Target, a DUF4304 domain-containing protein from Anaerococcus: MKTKEFIKRVEELGFKVNKGITRICIVSEGLTVATISTERVHYINCFCFVDIEWENQDKLFNLIVEYAKTPIEDREEEKKYYLKHRWIKNSINGKGYLNCFIHDDIMRLSSTLQDKSAKTQFTRKEIEEIKKKFDTDLKDFELVEVENENKHTSCI

Starting design, a 67-residue minibinder: SHPYIDRLRRILKETPFDDENRAGLQRTIRVLEEREKKMSKKEFDELARRAVEFYQRHAKALKELNQ

Computed backbone of the complex, before any changes:
């Protein structure tokens, strides 16, 4: 289960969710009633769970368990990247981002606009597939991370 | 003493909880002892039964992690 889906389903039950760096806190009426580790599988802490109505307690418990047993790497949305050519640009729009045309395997430099026919956002796995397919290391391209909304960043 | 509260105390003693989970179960036991005085036997028995079920699942998960 992805973190965004977990938070949404918990909020639909009427709880508030505070996502921290090391744990997710579930709040009912101003009190933390449960925490789930963002770093360890099966690491749950529950407080005052007995004050929640039985139907909501069962639903919340099942959500917590399903999320907590999800491997950490499977909880986050997979990061996506644009591939920006370091010096070659499209002569019409001046943009240098790799566009893959899904139906005919044609590659072109253009804008970051993604639609049904042109893919501009790639996962790490997809980038490795491109490297293999075209026998290239893509060293002339810069990876530009696609910004994910509502994602917490780690601080040190 | 209530059979389900006694079972929660056994789980507390026998499960290698970290400090936060241990404090959480201790608080749950204290809340149940207070609620027993204010609730009907039927309502309290269901409340206490669900608390036991929850902490049994939690203790099982912790034991599997340590395997």
């Amino acid at each position: 289960m992805k973190t965004k889906e977990f938070i949404k389903r918990v909020e639909e039950l009427g709880f508030k969710v505070n996502k921290g760096i090391t744990r997710i806190c579930i709040v009912s009426e101003g009190l933390t009633v449960a925490t789930i580790s963002t770093e360890r599988v099966h690491y749950i802490n529950c407080f005052c769970f007995v004050d929640i109505e039985w139907e909501n307690q069962d639903k919340l418990f099942n959500l917590i368990v399903e999320y907590a047993k999800t491997p950490i790497e499977d909880r986050e949305e997979e990061k996506k990247y644009y591939l920006k050519h370091r010096w070659i640009k499209n002569s019409i729009n001046g943009k240098g981002y790799l566009n893959c045309f899904i139906h005919d395997d044609i590659m072109r430099l253009s804008s970051t606009l993604q639609d049904k026919s042109a893919k501009t956002q790639f996962t790490r796995k997809e980038i490795e597939e491109i490297k293999k397919k075209f026998d290239t290391d893509l060293k002339d391209f810069e990876l530009v991370e696609v910004e994910n909304e509502n994602k917490h960043t780690s601080c040190i | 003493s209530h059979p389900y509260i006694d079972r929660l105390r056994r789980i507390l003693k026998e499960t290698p909880f970290d400090d936060e989970n241990r404090a959480g179960l201790q608080r749950t036991i204290r809340v149940l002892e207070e609620r027993e005085k204010k609730m009907s036997k039927k309502e309290f028995d269901e409340l206490a039964r669900r608390a036991v079920e929850f902490y049994q699942r939690h203790a099982k998960a912790l034991k599997e992690l340590n395997q």

The site spans the target's strand residues I44 to F47, the flanking loop residues H42 and C48 to D51, and a helical surface from W54 to K69. The binder meets it mainly with its second and third helices. All structures and effects here are computed, and none has been confirmed by experiment. Each mutant is compared with the parent, the best design so far.

## L47D/R57M

What does L47D/R57M do to the binder's third helix? It is predicted to diminish binding. In the parent, L47 rests against target V50 and R57 against target F61. The mutant has no reliable pose, though placing a charge beside a valine is a plausible cost.

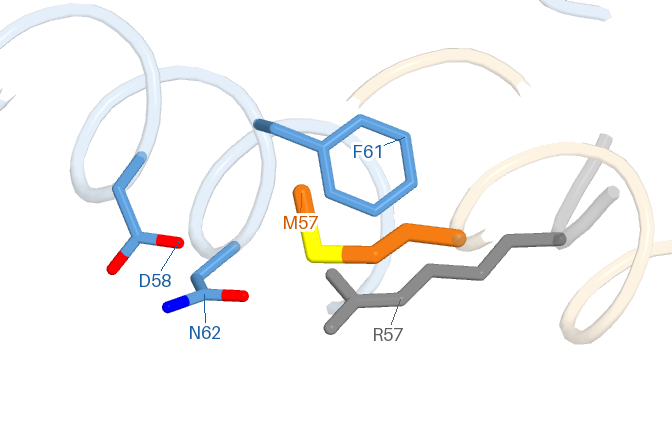
R57M near target D58, F61 and N62, with the old side chain gray, the new one orange and target residues blue. Only one of the repeated predictions is pictured each time, with dashes for its possible hydrogen bonds; only those that persist from model to model count as bonds in the text.

## R35K/L65E

How does R35K/L65E fare? Predicted affinity falls. R35, in the second helix, forms a salt bridge with target D51, while L65, near the binder's end, lies against target H42. Lysine keeps the charge, so glutamate is the more drastic change, but the mutant's placement is too uncertain to assign blame.

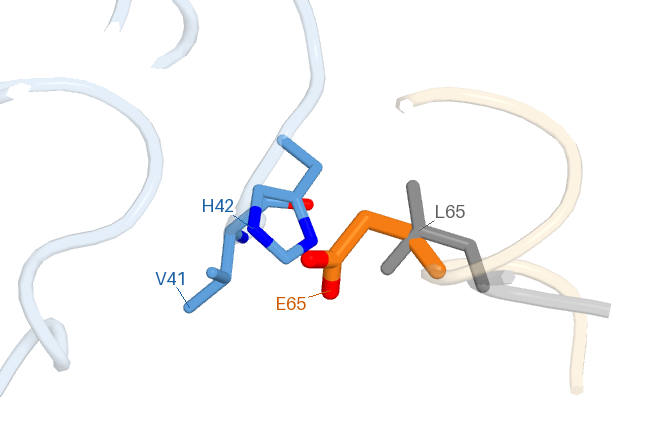
L65E, overlaid on the parent's pose, near target V41 and H42.

## E20R/R35F

What happens with E20R/R35F in the second helix? The modelled interaction gets weaker. E20 pairs with target R23 and hydrogen-bonds to target N45, and R35 pairs with target D51. Neither replacement can form the same salt bridge, which may be why no convincing pose emerges.

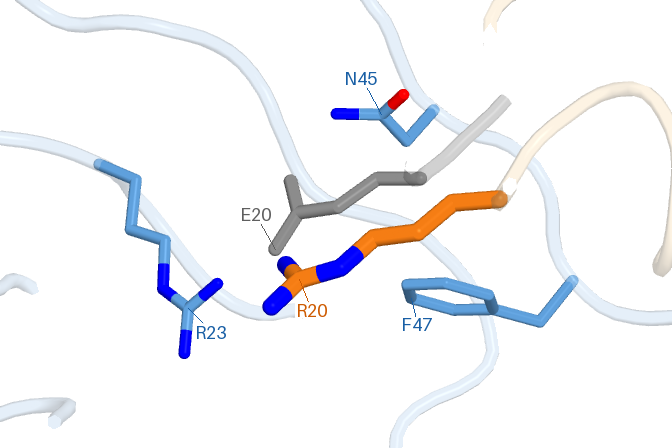
E20R near target R23, N45 and F47.

## L47F/R57W

Does L47F/R57W change the picture? This mutant is a poorer predicted binder. Aromatic rings replace the flexible chains that touch target V50 and F61. They may fit badly, but without a trustworthy pose that remains a guess.

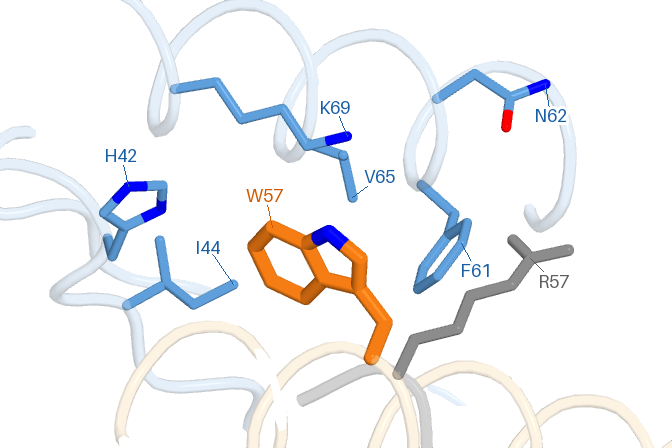
R57W near target I44, F61, N62 and V65.

## L47W/R50L

And L47W/R50L? The pair is computed to be unfavorable. It enlarges the side chain on target V50 and removes the arginine lying against target W54. The mutant cannot be placed with confidence, so contacts offer no explanation.

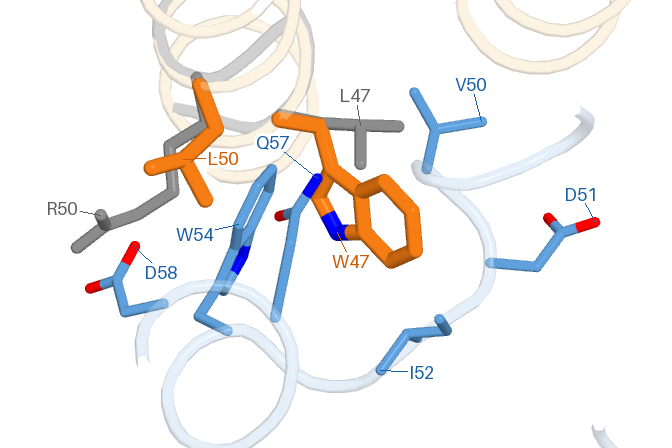
L47W/R50L, overlaid on the parent's pose, near target V50, D51 and W54.

## E20A/R57K

What comes of E20A/R57K? Predicted affinity rises, and this mutant becomes the parent. A20 gives up the glutamate's salt bridge and hydrogen bond and simply sits against target N45. K57 trades arginine's contact with target F61 for a salt bridge to target D58, and binder L65 gains contact with target K69. The new charge pair may help, though neither mutation is tested alone.

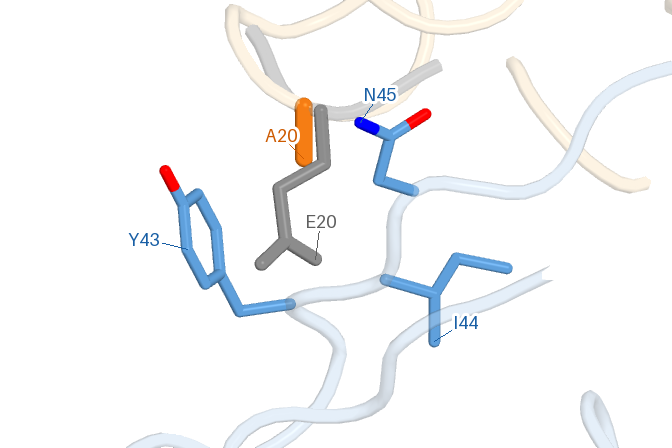
E20A near target Y43, I44 and N45, with the parent overlaid on the mutant's pose.

## F54L/L62I

How does the third helix take F54L/L62I? The modelled interaction weakens. Binder F54 touches target F61, and binder L62 touches target I44 and F61. Both replacements remain hydrophobic, yet the pose becomes uncertain, suggesting that shape matters on this patch.

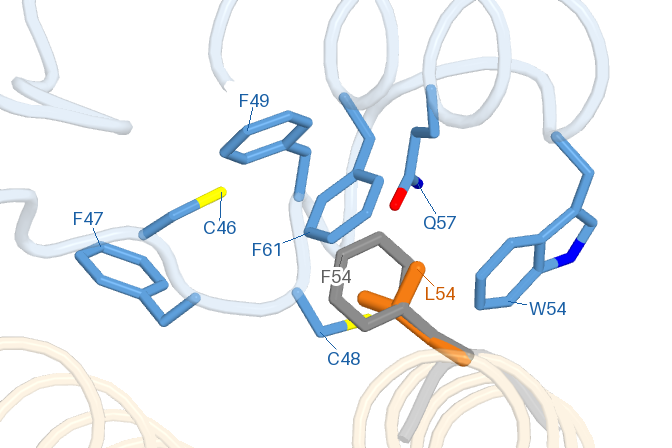
F54L, overlaid on the parent's pose, near target C46, F49 and F61.

## R35N/F54V

What about R35N/F54V? It is a far poorer predicted binder. Asparagine lacks the charge that pairs with target D51, and valine has much less reach toward target F61 than phenylalanine. Either loss could matter, but there is no dependable pose to inspect.

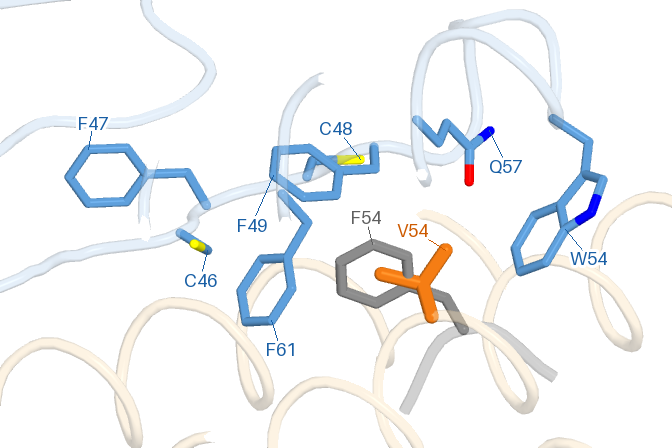
F54V near target C46, F49 and F61.

## L32Y/Y55L

Where does L32Y/Y55L lead? It is computed to be unfavorable. In the parent, L32 grazes target V50 and Y55 brushes target C46 to C48. Y32 now leans on target C48, while L55 finds no lasting partner. The binder shifts, bringing its T28 onto target F47 and its F54 onto target Q57, apparently without making up for the change.

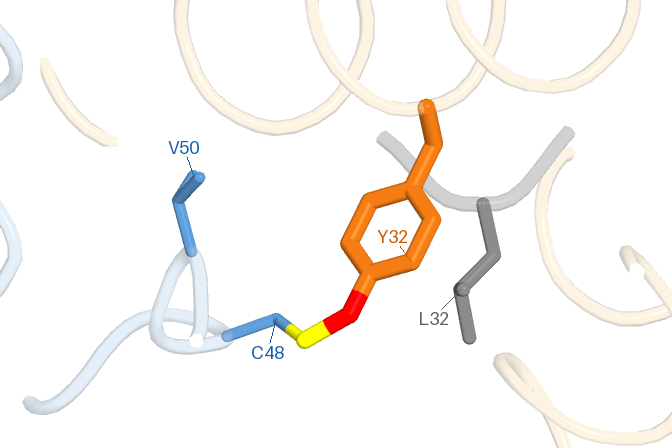
L32Y near target C48 and V50.

## R35K/H58F

What is the effect of R35K/H58F? The modelled interaction gets much stronger, and both mutations carry forward. K35 keeps the salt bridge to target D51 and adds contact with target V50. Binder H58 hydrogen-bonds to target D58 and touches target F61, whereas F58 drops that bond and nestles among target I44, C46 and F61. A nonpolar ring likely suits this hydrophobic cluster between strand and helix. Binder D18 also gains a hydrogen bond to target N45.

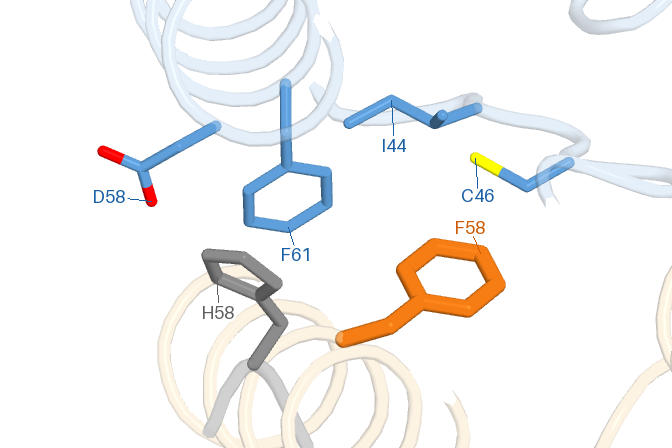
H58F near target I44, C46, D58 and F61.

## D18N/F58H

How does D18N/F58H compare? Predicted affinity falls sharply. In the binder's loop, N18 loses the aspartate's hydrogen bond to target N45 and only skims target H42 to I44. H58 recovers its bond to target D58 but leaves target I44 and C46. This fits the idea that nonpolar contact is worth more here than a hydrogen bond, although D18N may share the cost.

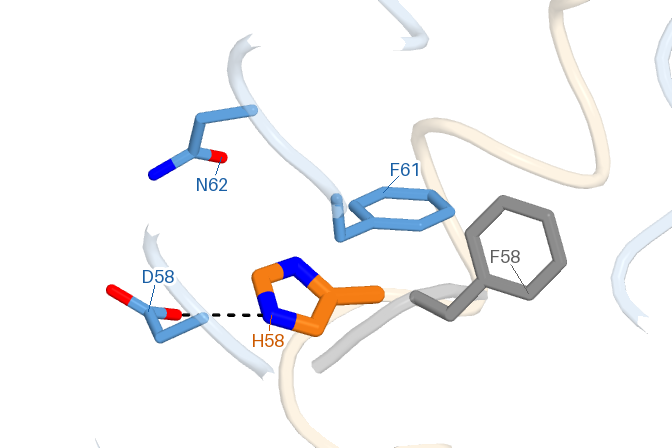
F58H near target D58, F61 and N62, with the parent overlaid on the mutant's pose.

## N21Q/F54Y

What does N21Q/F54Y bring? It is predicted to diminish binding greatly. Binder N21 hydrogen-bonds to target N45 and to the backbone of target I44 and C46. The longer Q21 keeps only the I44 bond, probably because its amide no longer lines up with the strand. Y54 retains target F49 and F61 but exchanges target C46 for F47.

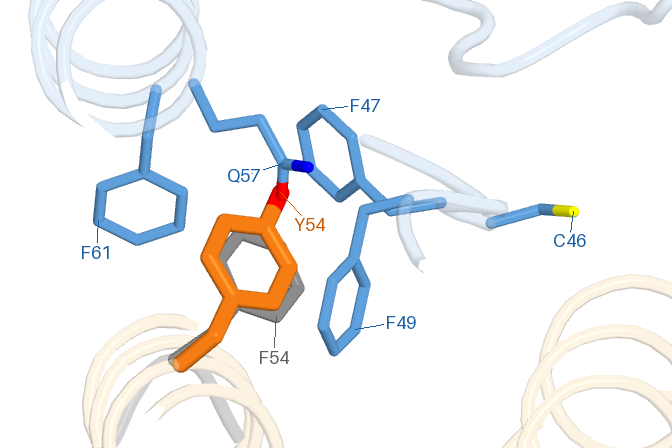
F54Y near target C46, F47, F49 and F61.

## T28L/A61V

How does T28L/A61V turn out? It is a better predicted binder and takes over as parent. In the second helix, L28 swaps threonine's hydrogen bond to the target F47 backbone for contact with target C48. In the third, V61 keeps alanine's contact with target F61 and also reaches target V65. Binder R27 now hydrogen-bonds to the target C48 backbone and lies against target F49. The added nonpolar surface may outweigh the contacts that binder A20 and V31 lose.

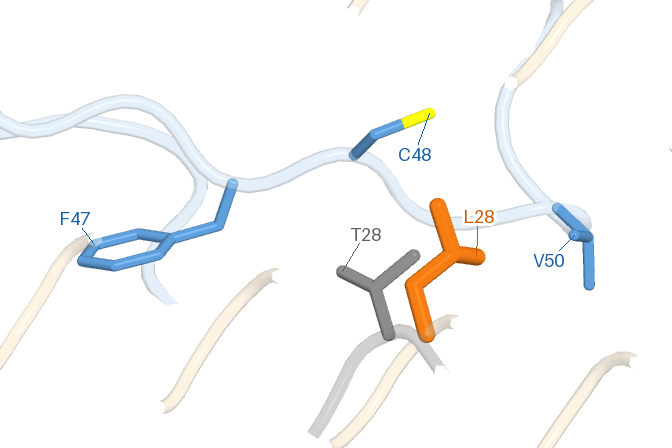
T28L near target F47, C48 and V50.

## V31I/F54Y

What changes with V31I/F54Y? Predicted affinity is essentially unchanged, so the parent stays. Like valine, I31 only grazes target V50, and Y54 touches target C48 and F61 just as phenylalanine does. Tyrosine seems tolerated, which points toward N21Q in the earlier loss, though the parents differ.

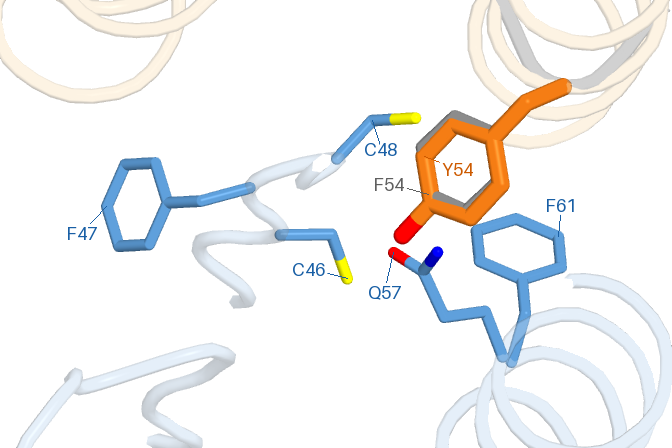
F54Y near target C46, C48 and F61.

## L28V/K35E

And L28V/K35E? The modelled interaction becomes much weaker. The shorter V28 leaves target C48 for V50, while E35 loses lysine's hold on V50 and finds no steady partner, perhaps repelled by target D51. Binder R27 and Y55 also lose their contacts with target C48.

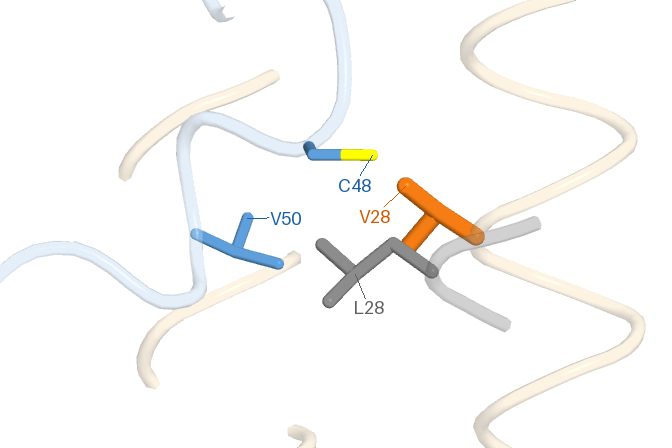
L28V near target C48 and V50.

## A51G/F58M

What follows from A51G/F58M? The pair is computed to be strongly unfavorable. Like alanine, G51 makes only glancing contact near target W54, but glycine can destabilize a helix. M58 keeps target C46 and F61 yet misses I44, so it may fill the cluster less well than a ring. Binder R27 loses its bond to target C48.

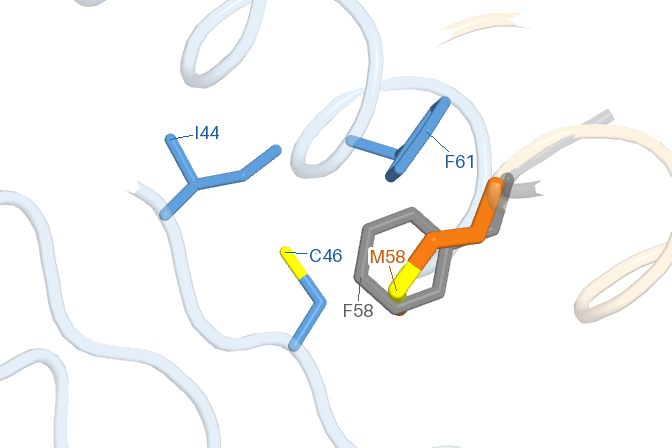
F58M near target I44, C46 and F61.

## What the target wants

The best design carries E20A/T28L/R35K/R57K/H58F/A61V. It is a far better predicted binder than the start, with a confidently modelled interface.

Its sequence: SHPYIDRLRRILKETPFDDANRAGLQRLIRVLEEKEKKMSKKEFDELARRAVEFYQKFAKVLKELNQ

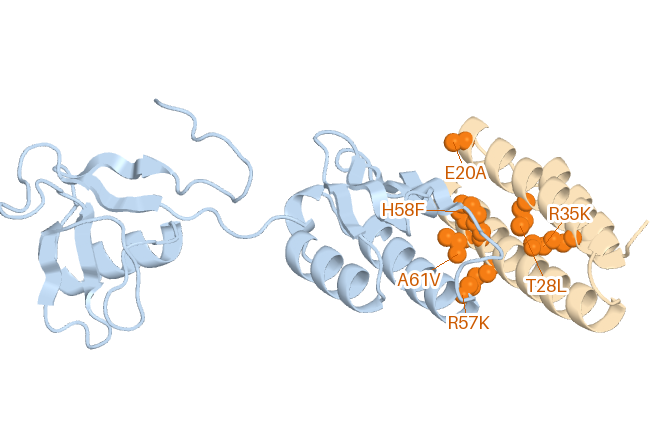
The final complex, with the target pale blue, the binder pale orange and side chains that differ from the start as orange spheres.

The predictions favor nonpolar cover for target I44, C46, F61 and V65, supplied by phenylalanine at binder position 58, an aromatic ring at 54 and valine at 61. Around target C48, V50 and W54, they favor leucines at binder positions 28 and 47 and lysine at 35. Polar contacts frame this core: binder D18 and N21 hydrogen-bond to the target strand, R27 to the target C48 backbone, and K57 pairs with target D58.

Because mutations come in pairs, individual effects remain inferences. Still, the predictions argue against histidine or methionine at binder position 58, smaller aliphatic residues at 54, lengthening N21, an acid at 35, and charge or aromatic bulk at 47.